A binder for the Hedgehog/Intein (Hint) domain-containing protein from Kribbella faces a problem of mixed chemistry. The site spreads across helices, strands and loops, and its aliphatic and aromatic side chains lie among polar groups that give up water when covered. The binder here is a nanobody of 117 residues. All structures and binding outcomes are computed, with none measured in the lab.

Target sequence: MSQPVAVSDLNPGDYVWDIGWTTPLFVTGVSTPMHPALETAGYLVVAGHRFLLTENHWSPREQKLTYRANKQLTLDDPAVAASIYGAPAGKERSMARTITTIKPTTV

Starting nanobody: EVQLVESGGGLVQPGGSLRLSCVGSGRLDDILFTGWYRQAPGQEPEFLARIYYNGITAYADSVKGRFTISRDLAKSTVYLQMDYLKPEDTAVYYCNAATFSRDTLAWGQGTQVTVSS

Structure prediction before any mutation:
């Protein structure tokens, strides 16, 4: 089941969504911001990979997104999300099916 | 592209049921998932459910056991069955879809659900 999750409660391997996204973010870590003002204001940095739907694979670049620690995202059931999207390279586990293996990009 | 039209909203008493429909047209073979969100006045939009091309579903915990997403592929329609409705379920309900060809969601225009005596 999908459920709300605060940014401060994220773990590596989580699949999460923000409002209006077409694909999830695969979380690789959560850290404190480099800017002290942001740390004092209660922000965290979420690192992860977005699935690139039109390219039909995970972004090879890790992204960093800065959120308030209490920002609510939607946490997916990891078994369901992994069966649809898989995991980024180097983070992958053997998955039954992913979007990259079922449906090629364009055509 | 995909066009989506919701229907089935209305006024219902607490404890009642409604079934929302989301009828799709256009390039429907390109759909990864169809889903439902809702937004009440003064609130952020809330994820409810989605159904993927292969029939896999995901639900928000807040509606688990009361809402059921389903589809009729022959009619190009995705449904949201809502049971045991509460005044807190009052909102505009939107269907949306993700497609393989675009990195933005297609959205319907919304249908009002009002749960009141």
């Amino acid at each position: 089941m999908s459920q709300p999750v605060a940014v401060s409660d994220l773990n590596p391997g989580d699949y999460v969504w923000d409002i209006g996204w077409t694909t999830p973010l695969f979380v690789t870590g959560v850290s404190t911001p480099m800017h002290p003002a942001l740390e004092t204001a209660g922000y965290l940095v979420v690192a992860g990979h977005r699935f690139l739907l039109t390219e039909n694979h995970w972004s090879p670049r890790e992204q960093k997104l800065t959120y308030r620690a209490n920002k609510q995202l939607t946490l997916d059931d990891p078994a369901v999300a992994a069966s649809i999207y898989g995991a980024p390279a180097g983070k992958e586990r053997s998955m039954a099916r992913t979007i990259t293996t079922i449906k090629p990009t364009t055509v | 592209e995909v066009q989506l039209v919701e229907s089935g909203g209305g006024l219902v008493q607490p404890g009642g049921s409604l079934r929302l429909s989301c009828v799709g047209s256009g390039r429907l073979d390109d759909i990864l998932f169809t889903g439902w969100y809702r937004q009440a006045p003064g609130q952020e939009p809330e994820f409810l459910a989605r159904i993927y091309y292969n029939g896999i579903t995901a639900y928000a915990d807040s509606v688990k056991g009361r809402f059921t997403i389903s589809r009729d592929l022959a009619k190009s329609t995705v449904y949201l069955q809502m049971d045991y409705l509460k005044p807190e379920d009052t909102a505009v309900y939107y269907c949306n879809a993700a497609t393989f060809s675009r990195d933005t969601l297609a959205w319907g225009q919304g249908t009002q659900v009002t749960v009141s005596s």

Both chains are numbered sequentially, without an antibody numbering scheme. Every edit is made in the nanobody, and each design is compared with the baseline, the best design so far, which is initially the starting sequence.

The first design changes phenylalanine 100 to tyrosine in CDR3, where the ring rests against the target's Leu53 and Lys103. For this binder, the edit is predicted to be about binding-neutral, and it is not kept. Tyrosine retains both contacts and also reaches the target's Pro104, so the hydroxyl seems to be accommodated without adding much.

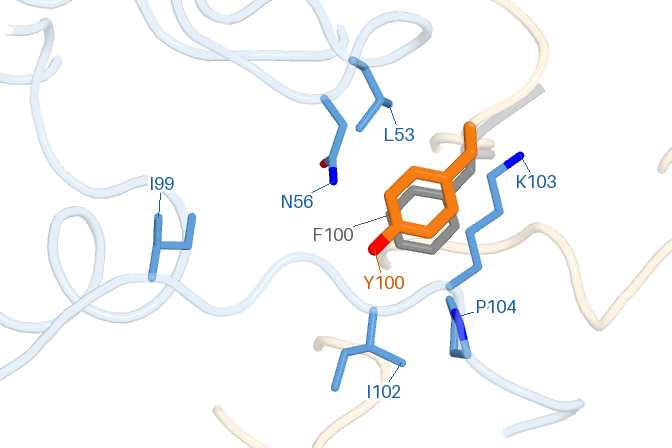
Phenylalanine 100 to tyrosine near the target's Leu53, Lys103 and Pro104, with the old side chain in gray, the new one in orange and target residues in blue. The close-ups each come from a single predicted structure, whose polar contacts are dashed; the text goes by what most predictions agree on, which may be fewer bonds.

Also in CDR3, alanine 98 to valine enlarges a residue that only grazes the target's Thr22 and Leu53. With this edit, the binder is expected to bind the target less readily, and the baseline stands. No reliable pose emerges, but a plausible explanation is that the branched side chain needs more room than this position offers.

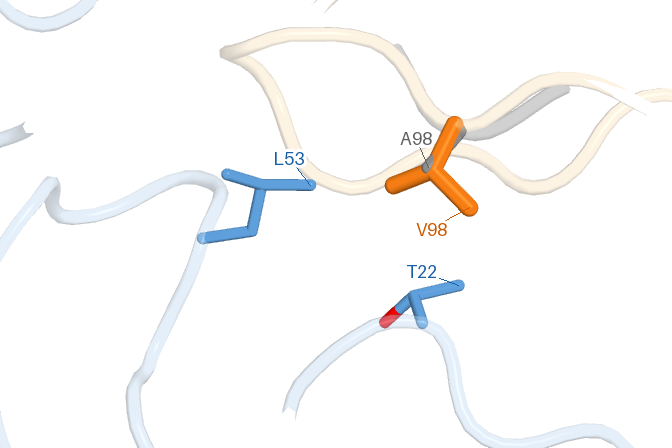
Alanine 98 to valine, overlaid on the baseline pose, with the target's Thr22 and Leu53.

Phenylalanine 33 to valine in CDR1 is paired with serine 101 to histidine in CDR3. The phenylalanine lies against the target's Trp17, while the serine just brushes its Thr54. In this binder, the pair reduces predicted binding and is dropped. The placement of the nanobody becomes uncertain. Losing a ring beside the tryptophan could be costly, although histidine may share the blame.

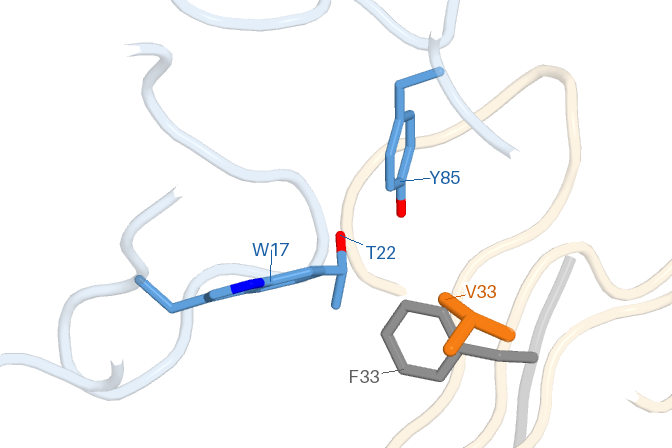
Phenylalanine 33 to valine, with the target's Trp17, Thr22 and Tyr85.

Alanine 58 to glycine removes a CDR2 methyl group in marginal contact with the target's Ser2. The edit is computed to be roughly binding-neutral, leaving the baseline unchanged. Glycine has no persistent partner, and the binder's Phe100 loses its packing on the target's Leu53. The methyl group apparently contributes little.

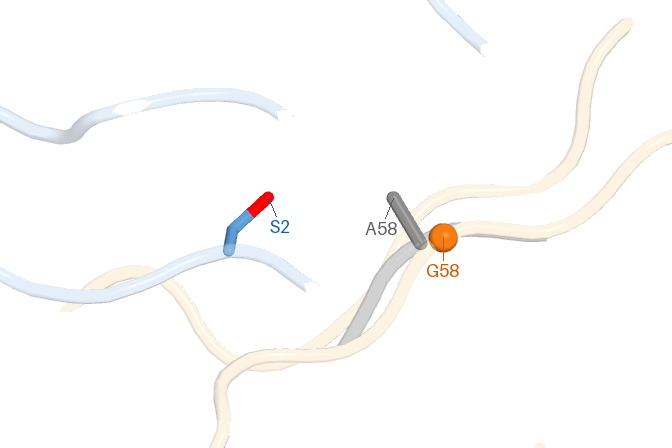
Alanine 58 to glycine beside the target's Ser2.

The next design combines aspartate 30 to glutamate, at a CDR1 position with no steady target contact, and leucine 105 to arginine, in CDR3 against the target's Gly20 and Thr22. The binder is now predicted to bind less readily, so neither edit is retained. The model cannot place it with confidence. A charged group may suit this uncharged loop poorly, but its effect is not separated from that of the glutamate.

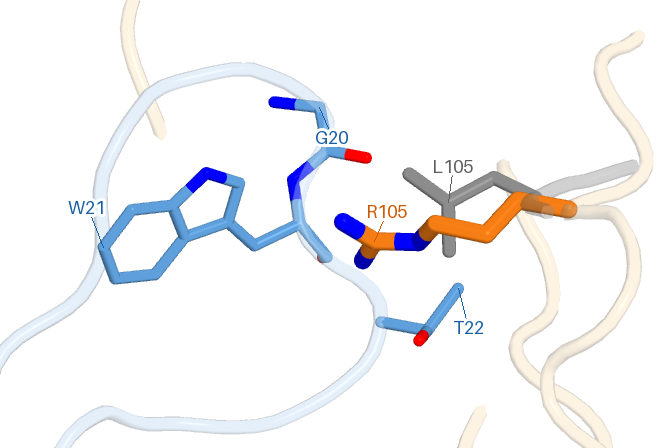
Leucine 105 to arginine, superimposed on the baseline pose, with the target's Gly20, Trp21 and Thr22.

Leucine 32 to valine shortens a CDR1 side chain that meets the target's Leu53 and Tyr85, while threonine 99 to glycine trims a CDR3 residue at the edge of the same leucine. Together the edits reduce modelled binding and are set aside. No dependable arrangement is found. Valine may fall short of the hydrophobic surface, or glycine may loosen its loop.

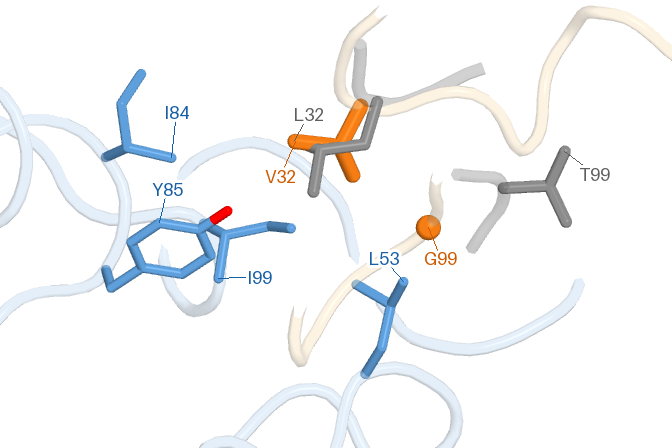
Leucine 32 to valine and threonine 99 to glycine, overlaid on the baseline pose, with the target's Leu53, Ile84 and Tyr85.

Leucine 32 to isoleucine reshapes that contact with Leu53 and Tyr85. It comes with tyrosine 53 to arginine, which replaces a CDR2 ring lying on the target's Ile102. For this binder, the combination is predicted to hinder binding, and the baseline holds. With the pose unresolved, either branching close to the backbone at position 32 or a charge beside Ile102 could be responsible.

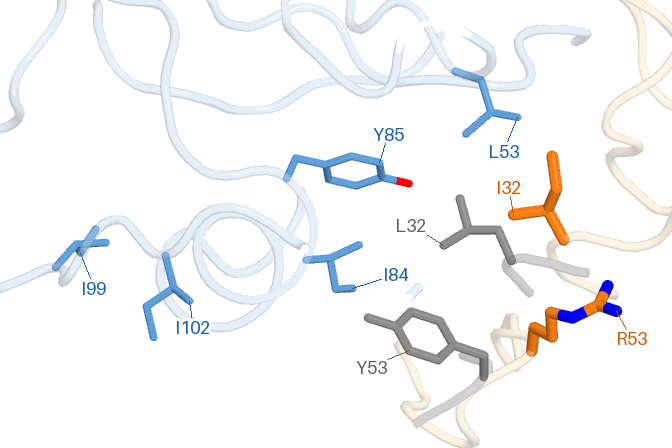
Leucine 32 to isoleucine and tyrosine 53 to arginine, with the target's Leu53, Tyr85 and Ile102.

Asparagine 54 to aspartate puts a negative charge on a CDR2 residue that lightly touches the target's Ile84. So edited, the binder is expected to bind less readily, and asparagine stays. There is no trustworthy pose, and so slight an original contact does not explain the loss.

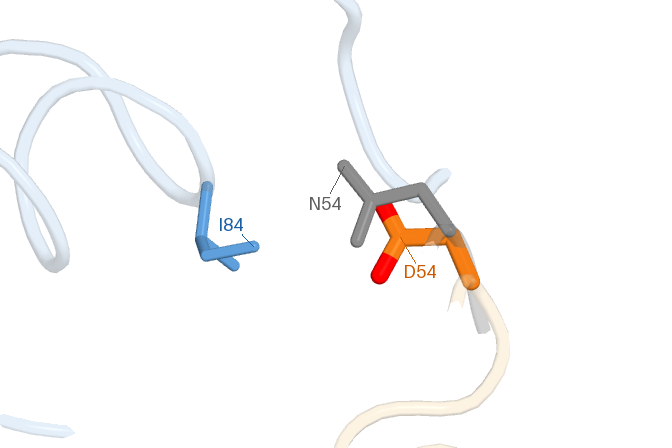
Asparagine 54 to aspartate near the target's Ile84.

Tyrosine 53 to isoleucine and asparagine 54 to tyrosine together shift a ring one place along CDR2, altering the packing on the target's Ile102 and the glancing contact with its Ile84. In this binder, the edits lower predicted binding and are discarded. The docking is again uncertain. Hydrophobic character alone may not replace the loop's original shape, though neither edit is tested separately.

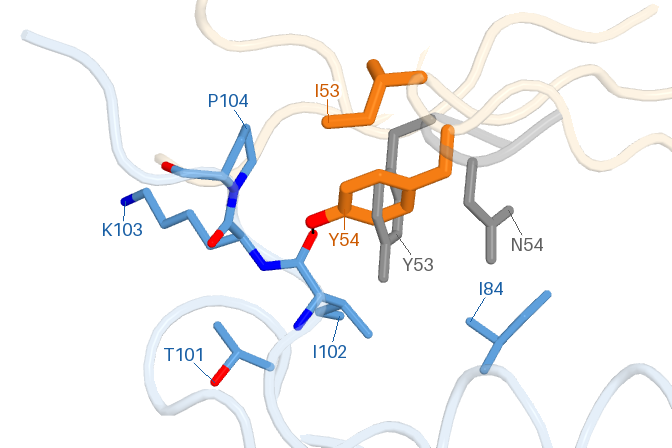
Tyrosine 53 to isoleucine and asparagine 54 to tyrosine, with the target's Ile84, Ile102 and Pro104.

Tyrosine 52 to arginine replaces a CDR2 ring set against the target's Ile84 and Tyr85, and leucine 105 to asparagine makes the contact with its Gly20 and Thr22 polar. The pair is computed to hinder binding and is not adopted. No convincing complex forms in the model. Both edits give up nonpolar surface, which is a likely cause, but their shares are unknown.

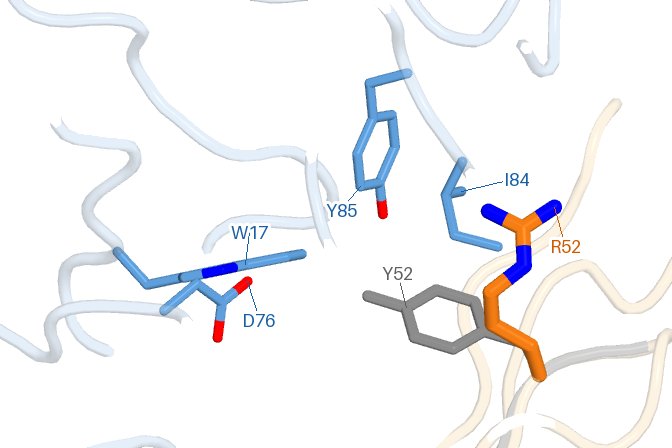
Tyrosine 52 to arginine, placed on the baseline pose, with the target's Trp17, Asp76, Ile84 and Tyr85.

Phenylalanine 33 to tyrosine adds a hydroxyl to the ring that lies on the target's Trp17. The binder is now predicted to bind the target far more readily, and this design becomes the baseline. Tyr33 keeps the tryptophan contact, packs against the target's Thr22 and hydrogen-bonds to that residue's backbone, while the binder's Phe100 loses contact with the target's Lys103. The gain probably arises because a ring already held in place presents its hydroxyl to a fixed polar partner.

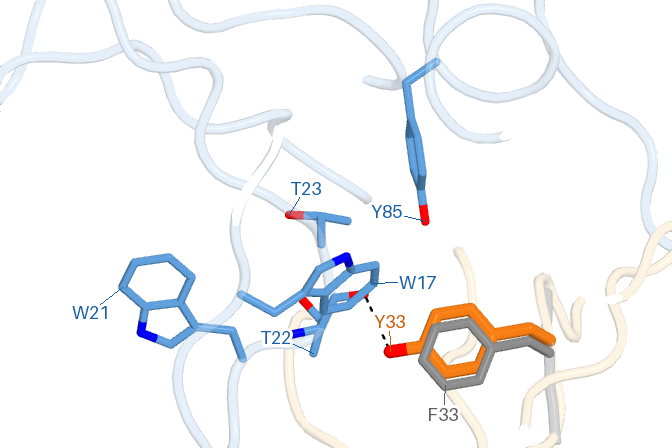
Phenylalanine 33 to tyrosine, with the target's Trp17, Trp21, Thr22 and Thr23.

Arginine 50 to aspartate reverses the charge of a CDR2 residue that leans on the target's Trp17 and forms a salt bridge with its Asp76. In this binder, the edit sharply reduces predicted binding and is rejected. The pose is no longer well defined. Aspartate presumably forfeits both the bridge and the long side chain's packing, and it may also repel Asp76.

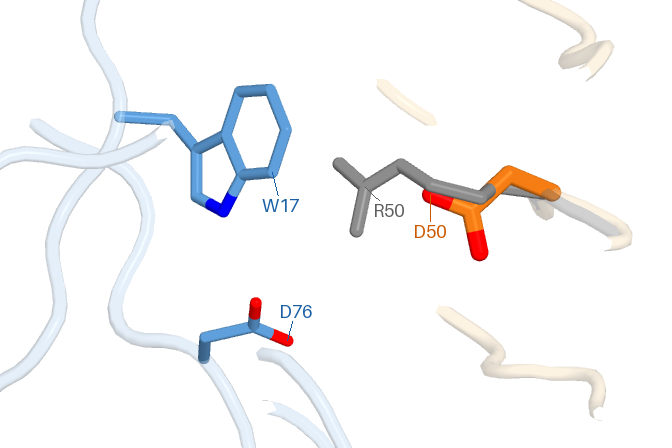
Arginine 50 to aspartate, overlaid on the baseline pose, with the target's Trp17 and Asp76.

Tyrosine 33 to valine removes the ring that contacts the target's Trp17 and Thr22, along with its hydrogen bond. It is joined by leucine 105 to asparagine, beside the target's Gly20 and Thr22. These edits are expected to hinder binding severely, so the baseline is kept. The model settles on no clear placement, perhaps because two supports on the same target loop are weakened at once.

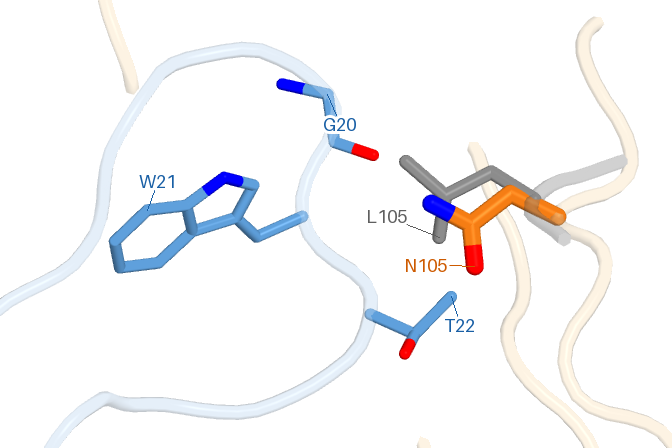
Leucine 105 to asparagine, superimposed on the baseline pose, with the target's Gly20, Trp21 and Thr22.

Leucine 32 to phenylalanine enlarges a residue that, in the current baseline, packs only against the target's Tyr85. Alongside it, serine 101 to lysine lengthens one that skims the target's Thr54. The binder is predicted to bind more readily, and both edits enter the baseline. Phe32 spans the target's Leu53, Ile84 and Tyr85, whereas Lys101 remains at the margin of Thr54. Fuller coverage of this hydrophobic patch would fit the losses in designs carrying valine or isoleucine here, but no design isolates position 32.

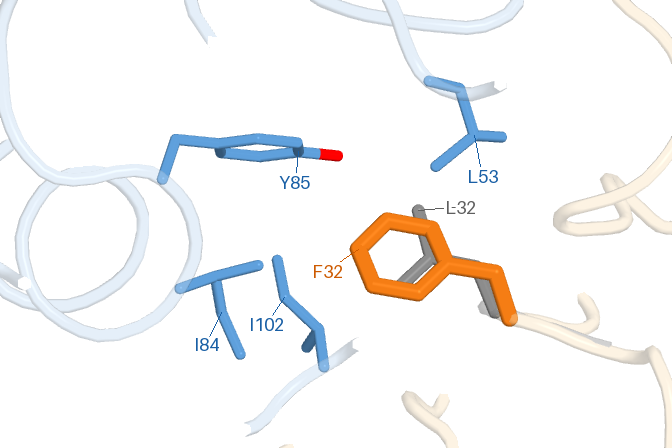
Leucine 32 to phenylalanine, with the target's Leu53, Ile84, Tyr85 and Ile102.

Arginine 50 to leucine exchanges the partner of the target's Trp17 and Asp76 for a purely nonpolar side chain, and asparagine 54 to aspartate accompanies it near the target's Ile84. The pair greatly reduces computed binding and is not carried forward. No pose can be trusted. Leucine cannot form the salt bridge, but Asp54 was unfavorable by itself earlier, so both may contribute.

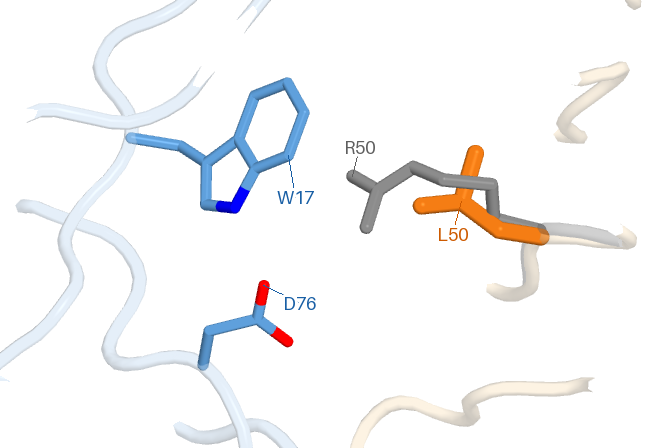
Arginine 50 to leucine, laid onto the baseline pose, with the target's Trp17 and Asp76.

Threonine 99 to aspartate and phenylalanine 100 to tyrosine alter CDR3 neighbors that respectively graze and rest on the target's Leu53. For this binder, the edits are predicted to help binding, and they join the baseline. The contacts are essentially unchanged and do not explain the gain. Tyr100 alone was about neutral, but in a different baseline, so the credit cannot simply go to Asp99.

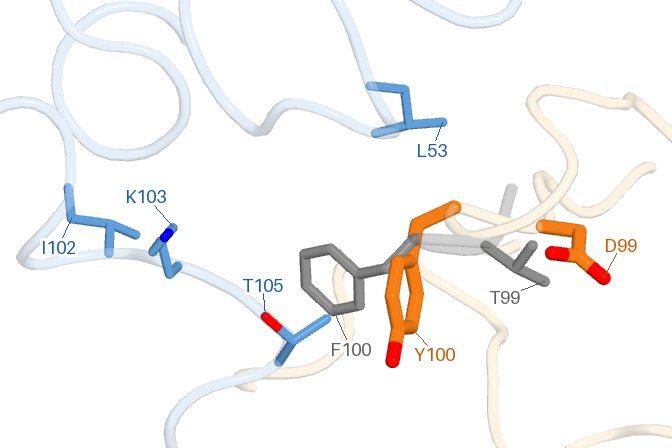
Threonine 99 to aspartate and phenylalanine 100 to tyrosine, with the target's Leu53, Ile102, Lys103 and Thr105.

This design is the best overall. It carries Phe32, Tyr33, Asp99, Tyr100 and Lys101, has a confidently modelled interface, and is predicted to bind far better than the starting nanobody.

Final nanobody: EVQLVESGGGLVQPGGSLRLSCVGSGRLDDIFYTGWYRQAPGQEPEFLARIYYNGITAYADSVKGRFTISRDLAKSTVYLQMDYLKPEDTAVYYCNAADYKRDTLAWGQGTQVTVSS

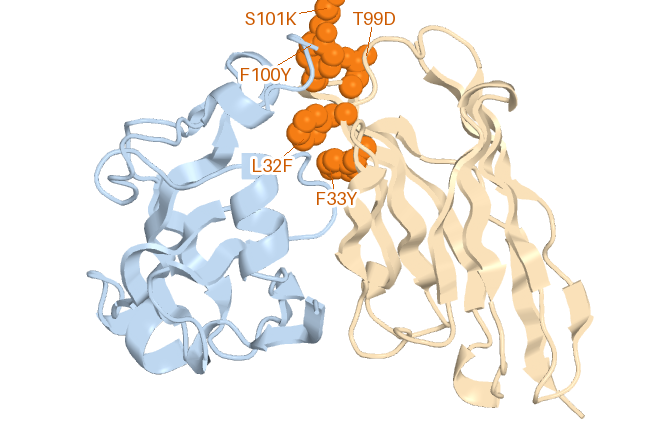
The whole final complex, with the target in pale blue, the binder in pale orange and the side chains that differ from the start as orange spheres.

The predictions favor a binder with aromatic rings on the target's hydrophobic surfaces and a few well-placed polar groups. The clearest preferences lie around the target's Trp17. Binder position 33 is best served by tyrosine, which also reaches the backbone of the target's Thr22, and position 50 by arginine, which pairs with the target's Asp76. The target's Leu53, Ile84 and Tyr85 are covered by the binder's Phe32, Tyr52, Ile56 and Tyr100, although the evidence for particular side chains there comes mostly from paired edits or contacts alone.

Other modelled contacts are untested by editing. The binder's Tyr37, Pro45 and Trp107 gather on the target's Ile19, its Tyr59 and Asp61 make backbone hydrogen bonds with the target's Ser2, and its Asp103 hydrogen-bonds to the target's Thr22.

The predictions argue against aspartate at binder position 50 or 54 and valine at 98. With less certainty, since the edits came in pairs, they also discourage shrinking the side chains at 32 and 33, removing the rings at 52 and 53, and replacing Leu105 with a polar or charged residue.